# Substitutions in a nanobody directed at an HxlR-type helix-turn-helix protein

The nanobody covers two adjoining surfaces of its target, an HTH hxlR-type domain-containing protein. One is a helical face rich in charged and polar side chains, and the other is a more hydrophobic pair of strands joined by a proline-rich loop. All structures and binding outcomes described here are computed rather than measured.

Target sequence: MRKENSTNTINKKIINNICSTAHTLSVIGGRWKPSILWLLLDNKLRYNELRKAIPGISERVLVLQLRELENDQLVKRVIFPEVPPRVEYELTPLGRSMEVMLQHMTDWGAMHRKHSSKQVKELVTEDKA

Starting nanobody sequence: QVQLQESGGGLVQAGGSLRLSCAASGSTSSIIFTGWYRQAPGKEREFVAGIVSDGGTAYADSVKGRFTISRDNAKNTVYLQMNSLKPEDTAVYYCAVAALGATSSDPDVNGVADYWGQGTQVTVSS

Structure prediction before any mutation:
Amino acid sequence: MRKENSTNTINKKIINNICSTAHTLSVIGGRWKPSILWLLLDNKLRYNELRKAIPGISERVLVLQLRELENDQLVKRVIFPEVPPRVEYELTPLGRSMEVMLQHMTDWGAMHRKHSSKQVKELVTEDKA
Amino acid sequence: QVQLQESGGGLVQAGGSLRLSCAASGSTSSIIFTGWYRQAPGKEREFVAGIVSDGGTAYADSVKGRFTISRDNAKNTVYLQMNSLKPEDTAVYYCAVAALGATSSDPDVNGVADYWGQGTQVTVSS
């Protein structure tokens, strides 16, 4: 648990209170959380389905990310009393309210990827000439 | 922040009975699932019985009809009543819980359990 009165903690609280975009990033920022939320928009998913759908994520990291999303009330864990117990993850109503934002993030990311790939391809072609 | 203490293990003759207890302390109102697992020497840990917060239960085929899981919410304790014990029931029995708000650094690989007890030995002699 982070110290409540550290300078870093105090600065983070000030920034989050002033800028709503910064607050959003403090909740869903990072490499993994937007991808997890995106995958859950249309489907309830089991743990292994999420892990397979996110290349490069370790099991430990995925579980920790899911717990953080659960603690922020964006994701709900549902445990079925089966043998062995089965876990599914789904968006809460609050998590689902992010759908339009996630769609825009995805669209912009796809556009930027195409822009970046075009510039790299042009540089590699010039080097071969 | 949930701490678990198992008790009730011991040595018992085949055909006998034991009752295991899993007492939870800390943020116990956040518990959504409690399970009993066991590990025999040289074997992998296996699920025995579980109870979800709405009262649903599940039992491994090897223990159905012999073991009963129950919960006392006033005591924050989950019990495993083990009847008609067999030598193959010999193992260390672990209690595990899933809890909302968990910050555990040792989650189960399937994402079910957030906290584990220390384990209690059950030995069934022939």

Numbering runs sequentially along each chain and follows no antibody scheme. In the starting model, the target's strands and loop, from Ile79 to Pro85, meet nanobody Ile32 and Phe33 of the first complementarity-determining region (CDR1), framework Phe47, and Val52 and Ala58 of CDR2. The long CDR3 reaches from the strands to the helical face, including target Val63, Arg67, Glu70 and Asn71. Each mutant is built on and compared with the baseline, the best design up to that point.

## G101Q

Given G101Q, the mutant is expected to roughly equal the starting design in binding the target. Gly101 in CDR3 hydrogen-bonds to target Asn71 through its backbone. Glutamine keeps that bond and also rests against Asn71, but the added contact brings no evident benefit, and glycine stays.

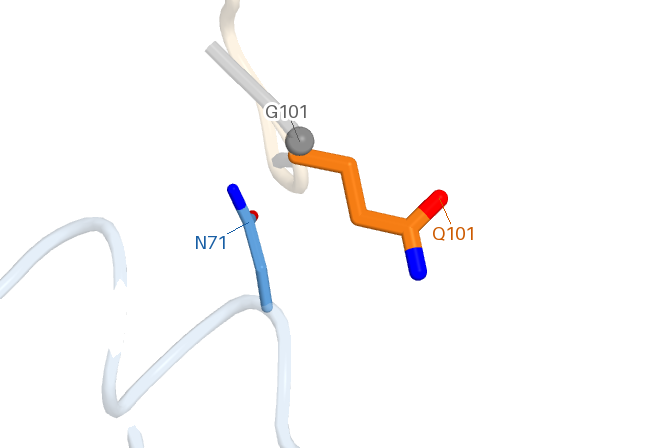
G101Q beside target Asn71, with the old residue in gray, the new side chain in orange and the target residue in blue. The close-ups each come from a single predicted structure, whose polar contacts are dashed; the description keeps to bonds found in a majority of the models.

## L100K+V109P

Per the model, binding after L100K+V109P moves upward relative to the baseline. In CDR3, Lys100 lies against target Glu70 as leucine did, now with a complementary charge, although no salt bridge appears. Pro109 settles against target Tyr47 and Glu59, which valine only grazes, while nanobody Gly101 loses its bond to Asn71. Proline may help by restricting the loop's flexibility, but the effects of the two substitutions cannot be separated. Both enter the baseline.

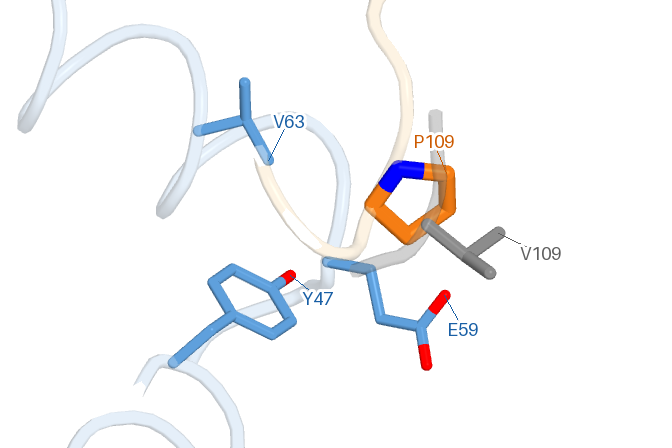
V109P with target Tyr47, Glu59 and Val63.

## N110W

The predicted affinity of the N110W mutant probably sinks below that of the baseline. Asn110 in CDR3 only skirts target Tyr47, Asn48 and Val87, and tryptophan makes similarly faint contact with Pro84 and Val87. Neighboring Pro109 meanwhile parts from target Glu59, suggesting that the bulky ring disturbs the loop without finding a surface to bury itself against. Asn110 is retained.

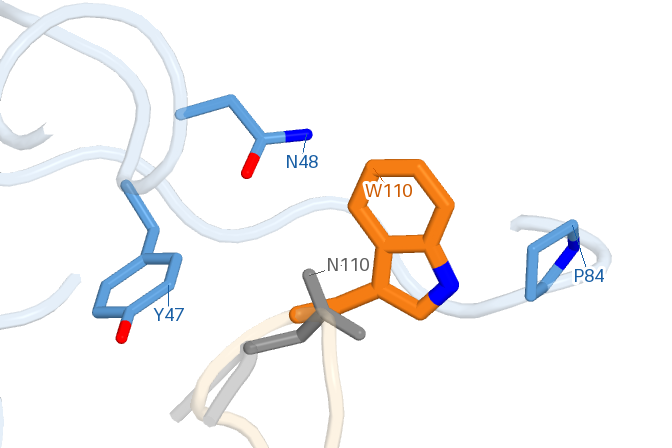
N110W with target Tyr47, Asn48 and Pro84.

## D114L

D114L appears, in the prediction, to impair binding severely. Asp114 in CDR3 forms salt bridges with target Arg67 and Arg77, linking the helical face and a strand to the same side chain. Leucine cannot pair with these positive charges, which probably explains why the mutant has no reliable placement on the target. The baseline keeps aspartate.

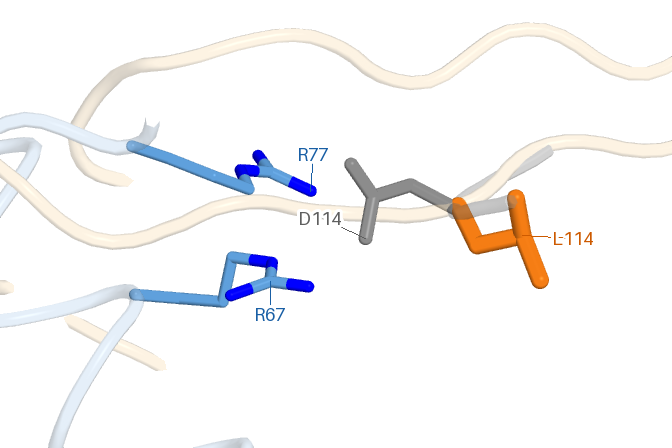
D114L laid onto the baseline's pose, with target Arg67 and Arg77.

## D108S+G111T

Following D108S+G111T, the modeled complex is about as stable as the baseline. In CDR3, Ser108 gives up aspartate's marginal contact with target Val63. Thr111 leans on target Tyr47, and its backbone bonds to Arg67, whereas the baseline's glycine bonds to Arg77. Elsewhere, nanobody Lys100 leaves Glu70, and Pro109 leaves Tyr47 and Glu59. Gains and losses may cancel, and neither substitution is kept.

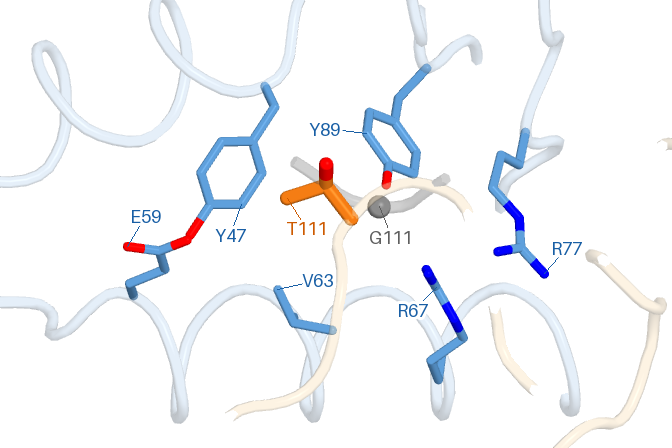
G111T with target Tyr47, Glu59, Val63, Arg67, Arg77 and Tyr89.

## A98Y+K100E

When A98Y+K100E is modeled, the complex is greatly destabilized. Ala98 in CDR3 sits at the fringe of target Arg77 and Ile79, where tyrosine may be too large, and glutamate at position 100 would bring a like charge toward target Glu70. Either could be responsible, and the mutant's position is too uncertain to reveal new contacts. Both substitutions are dropped.

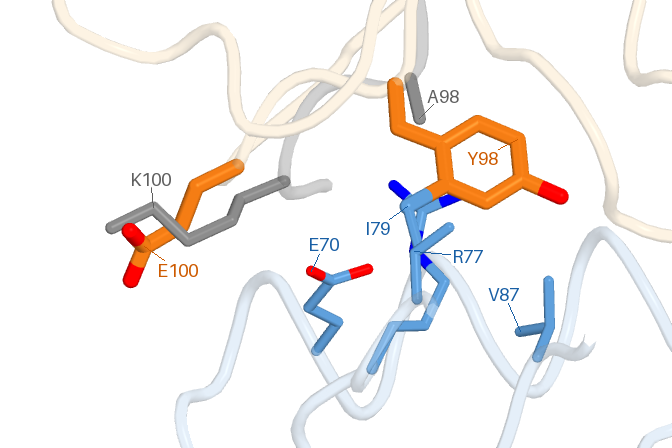
A98Y+K100E with target Glu70, Arg77, Ile79 and Val87.

## N110Y+D114P

Given N110Y+D114P, the mutant is expected to fall far short of the baseline in binding. No dependable binding geometry emerges. Proline removes the CDR3 carboxylate that pairs with target Arg67 and Arg77, while tyrosine puts another aromatic ring in place of the lightly engaged Asn110. The D114L result suggests that losing the charge could suffice, although tyrosine's bulk or proline's rigidity may contribute. The baseline is unchanged.

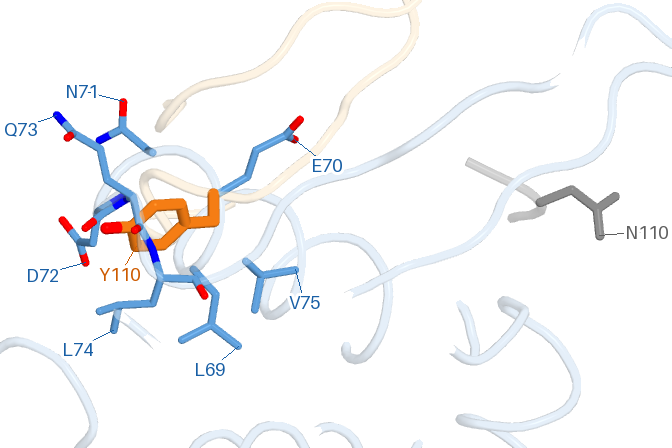
N110Y laid onto the baseline's pose, with target residues Leu69 through Val75.

## A99L+A102S

Per the model, binding moves downward from the baseline after A99L+A102S. In CDR3, Ala99 bonds through its backbone to target Arg77, and Ala102 just brushes Arg67. A leucine might crowd that backbone out of position, but the mutant cannot be placed with confidence, so the contacts single out neither substitution. Both alanines remain.

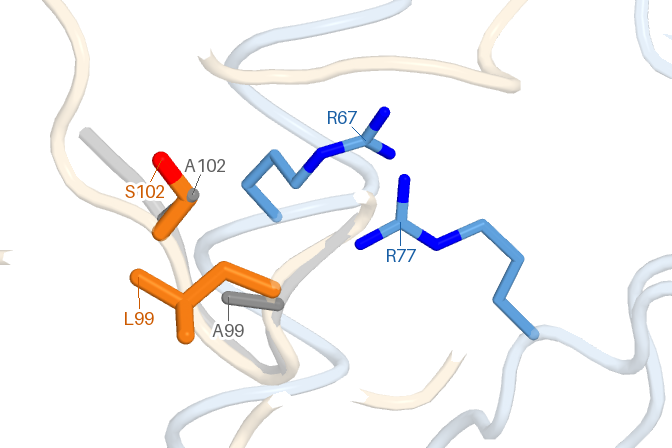
A99L+A102S with target Arg67 and Arg77.

## G111P

The computed affinity of the G111P mutant probably rises above that of the baseline. Pro111 preserves glycine's backbone hydrogen bond to target Arg77 and fits its ring against Tyr47, Val63 and Val87. The rest of CDR3 adjusts: the backbones of Gly101 and Ala102 gain bonds to target Asn71, and that of Pro107 to Arg60. In exchange, nanobody Lys100, Pro107 and Pro109 lose their packing against Glu70, Val63 and Tyr47, respectively.

Proline plausibly succeeds by filling a hydrophobic patch while stiffening the loop. Threonine, tried here alongside D108S, reaches only Tyr47 within that patch and gives up the Arg77 bond. G111P joins the baseline.

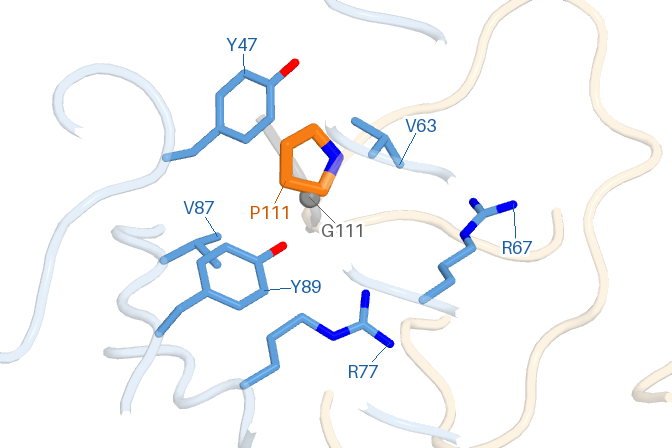
G111P with target Tyr47, Val63, Arg67, Arg77, Val87 and Tyr89.

## A58L

A58L appears to weaken predicted binding sharply. Ala58 in CDR2 lies directly against Pro81 and Glu82 of the target loop, and with leucine the model finds no trustworthy arrangement of the two proteins. The likely reason is that this close approach leaves room for a methyl group but not for a larger, branched side chain. Alanine is retained.

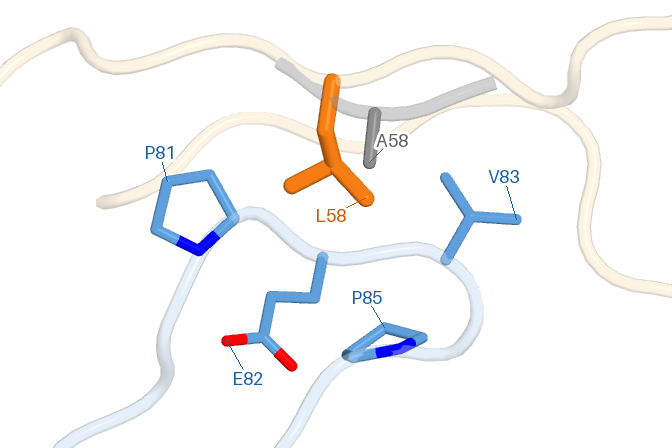
A58L with target Pro81, Glu82, Val83 and Pro85.

## T57I

Following T57I, the complex is predicted to be about equally stable. Threonine and isoleucine at this CDR2 position both make only glancing contact with target Pro81, so the added hydrophobicity seems to have little to act on. The substitution is not carried forward.

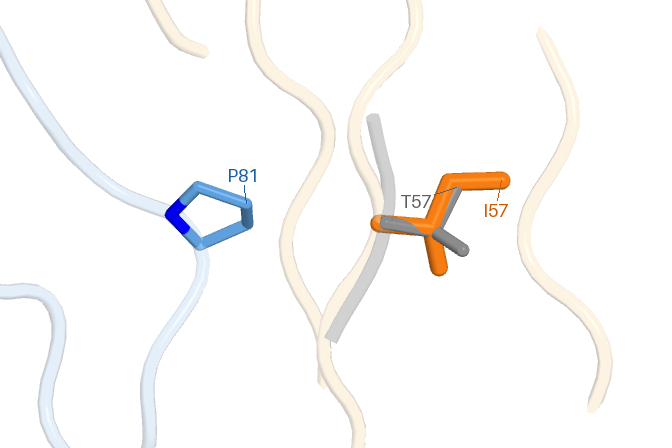
T57I with target Pro81.

## D106V

When D106V is modeled, the stability of the complex is essentially unaffected. Asp106 in CDR3 makes a backbone hydrogen bond to target Arg60, whereas valine has no persistent contact with the target. That bond therefore seems dispensable, as does the charge of this aspartate, which unlike Asp114 forms no salt bridge. The baseline keeps Asp106.

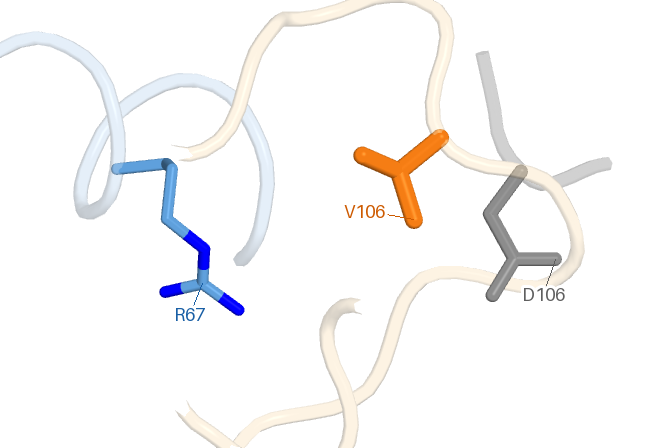
D106V with target Arg67.

## G56S

Given G56S, the mutant is expected to bind about as well as the baseline. Serine in CDR2 rests against target Pro81, which glycine scarcely reaches. At target Ile79, contact with nanobody Val52 is lost and contact with Val112 is gained. These shifts yield no clear advantage, and Gly56 stays.

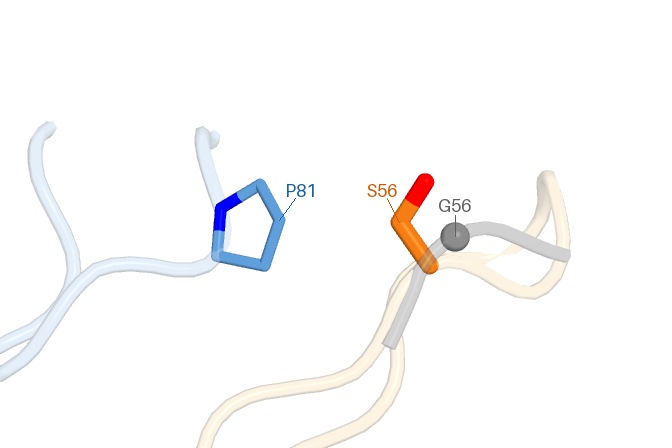
G56S with target Pro81.

## G56Q

Per the model, binding after G56Q moves neither appreciably up nor down. Like serine, glutamine makes fuller contact with target Pro81, while nanobody Val52 again separates from Ile79. This CDR2 position seems to accept polar side chains of different lengths without profiting from them, and the baseline stands.

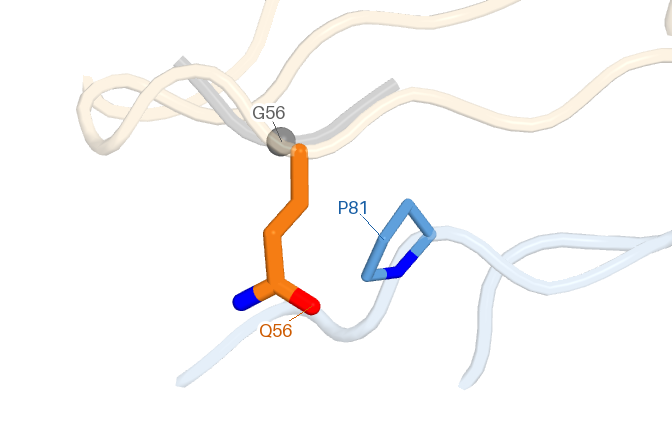
G56Q with target Pro81.

## V112A

The modeled affinity of the V112A mutant probably exceeds that of the baseline. Val112 in CDR3 contacts target Pro85 and Val87, whereas alanine keeps only Pro85. Nanobody Val52 also loses contact with Ile79, and Pro109 with Val63. These losses do not explain the improvement, although a smaller side chain might ease crowding beside Pro111. The substitution is kept.

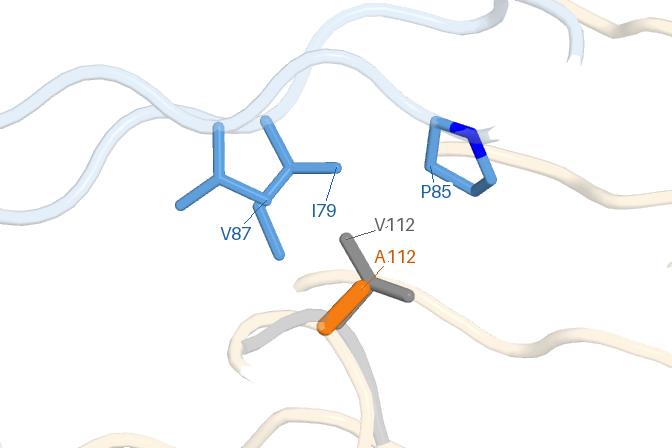
V112A with target Ile79, Pro85 and Val87.

## L100K+V109P+G111P+V112A

The best design overall carries L100K+V109P+G111P+V112A, all in CDR3. It is predicted to bind far better than the starting nanobody, and its interface is modeled with confidence.

Final nanobody sequence: QVQLQESGGGLVQAGGSLRLSCAASGSTSSIIFTGWYRQAPGKEREFVAGIVSDGGTAYADSVKGRFTISRDNAKNTVYLQMNSLKPEDTAVYYCAVAAKGATSSDPDPNPAADYWGQGTQVTVSS

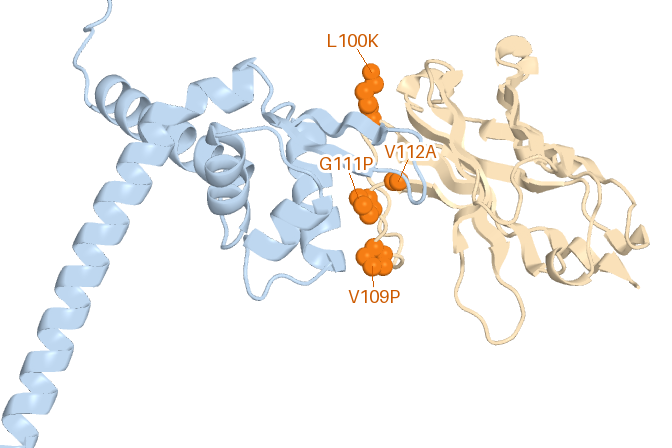
The whole final complex, with the target in pale blue, the nanobody in pale orange and the side chains of L100K+V109P+G111P+V112A as orange spheres.

## What the target asks of a binder

The predictions favor a CDR3 with aspartate at position 114, paired with target Arg67 and Arg77, and proline at 111, seated against target Tyr47, Val63 and Val87. They prefer alanine to valine at 112, beside target Pro85, and favor Lys100 and Pro109 as a pair. In the final model, Pro109 rests on target Arg60. Much of the polar recognition uses the nanobody's backbone, with Ala99 bonding to Arg77, Gly101 and Ala102 to Asn71, and Pro107 to Arg60, so loop shape probably matters alongside side-chain chemistry.

Over the target's strands and proline-rich loop, the favored design keeps a hydrophobic cover of nanobody Ile32, Phe33, Phe47 and Val52, none of them varied here, together with a small alanine at 58. The substitutions tried at nanobody positions 56, 57, 101 and 106 make little predicted difference. The predictions weigh most heavily against removing the charge at 114, enlarging 58 to leucine and introducing A98Y+K100E, and they also disfavor tryptophan at 110 and A99L+A102S.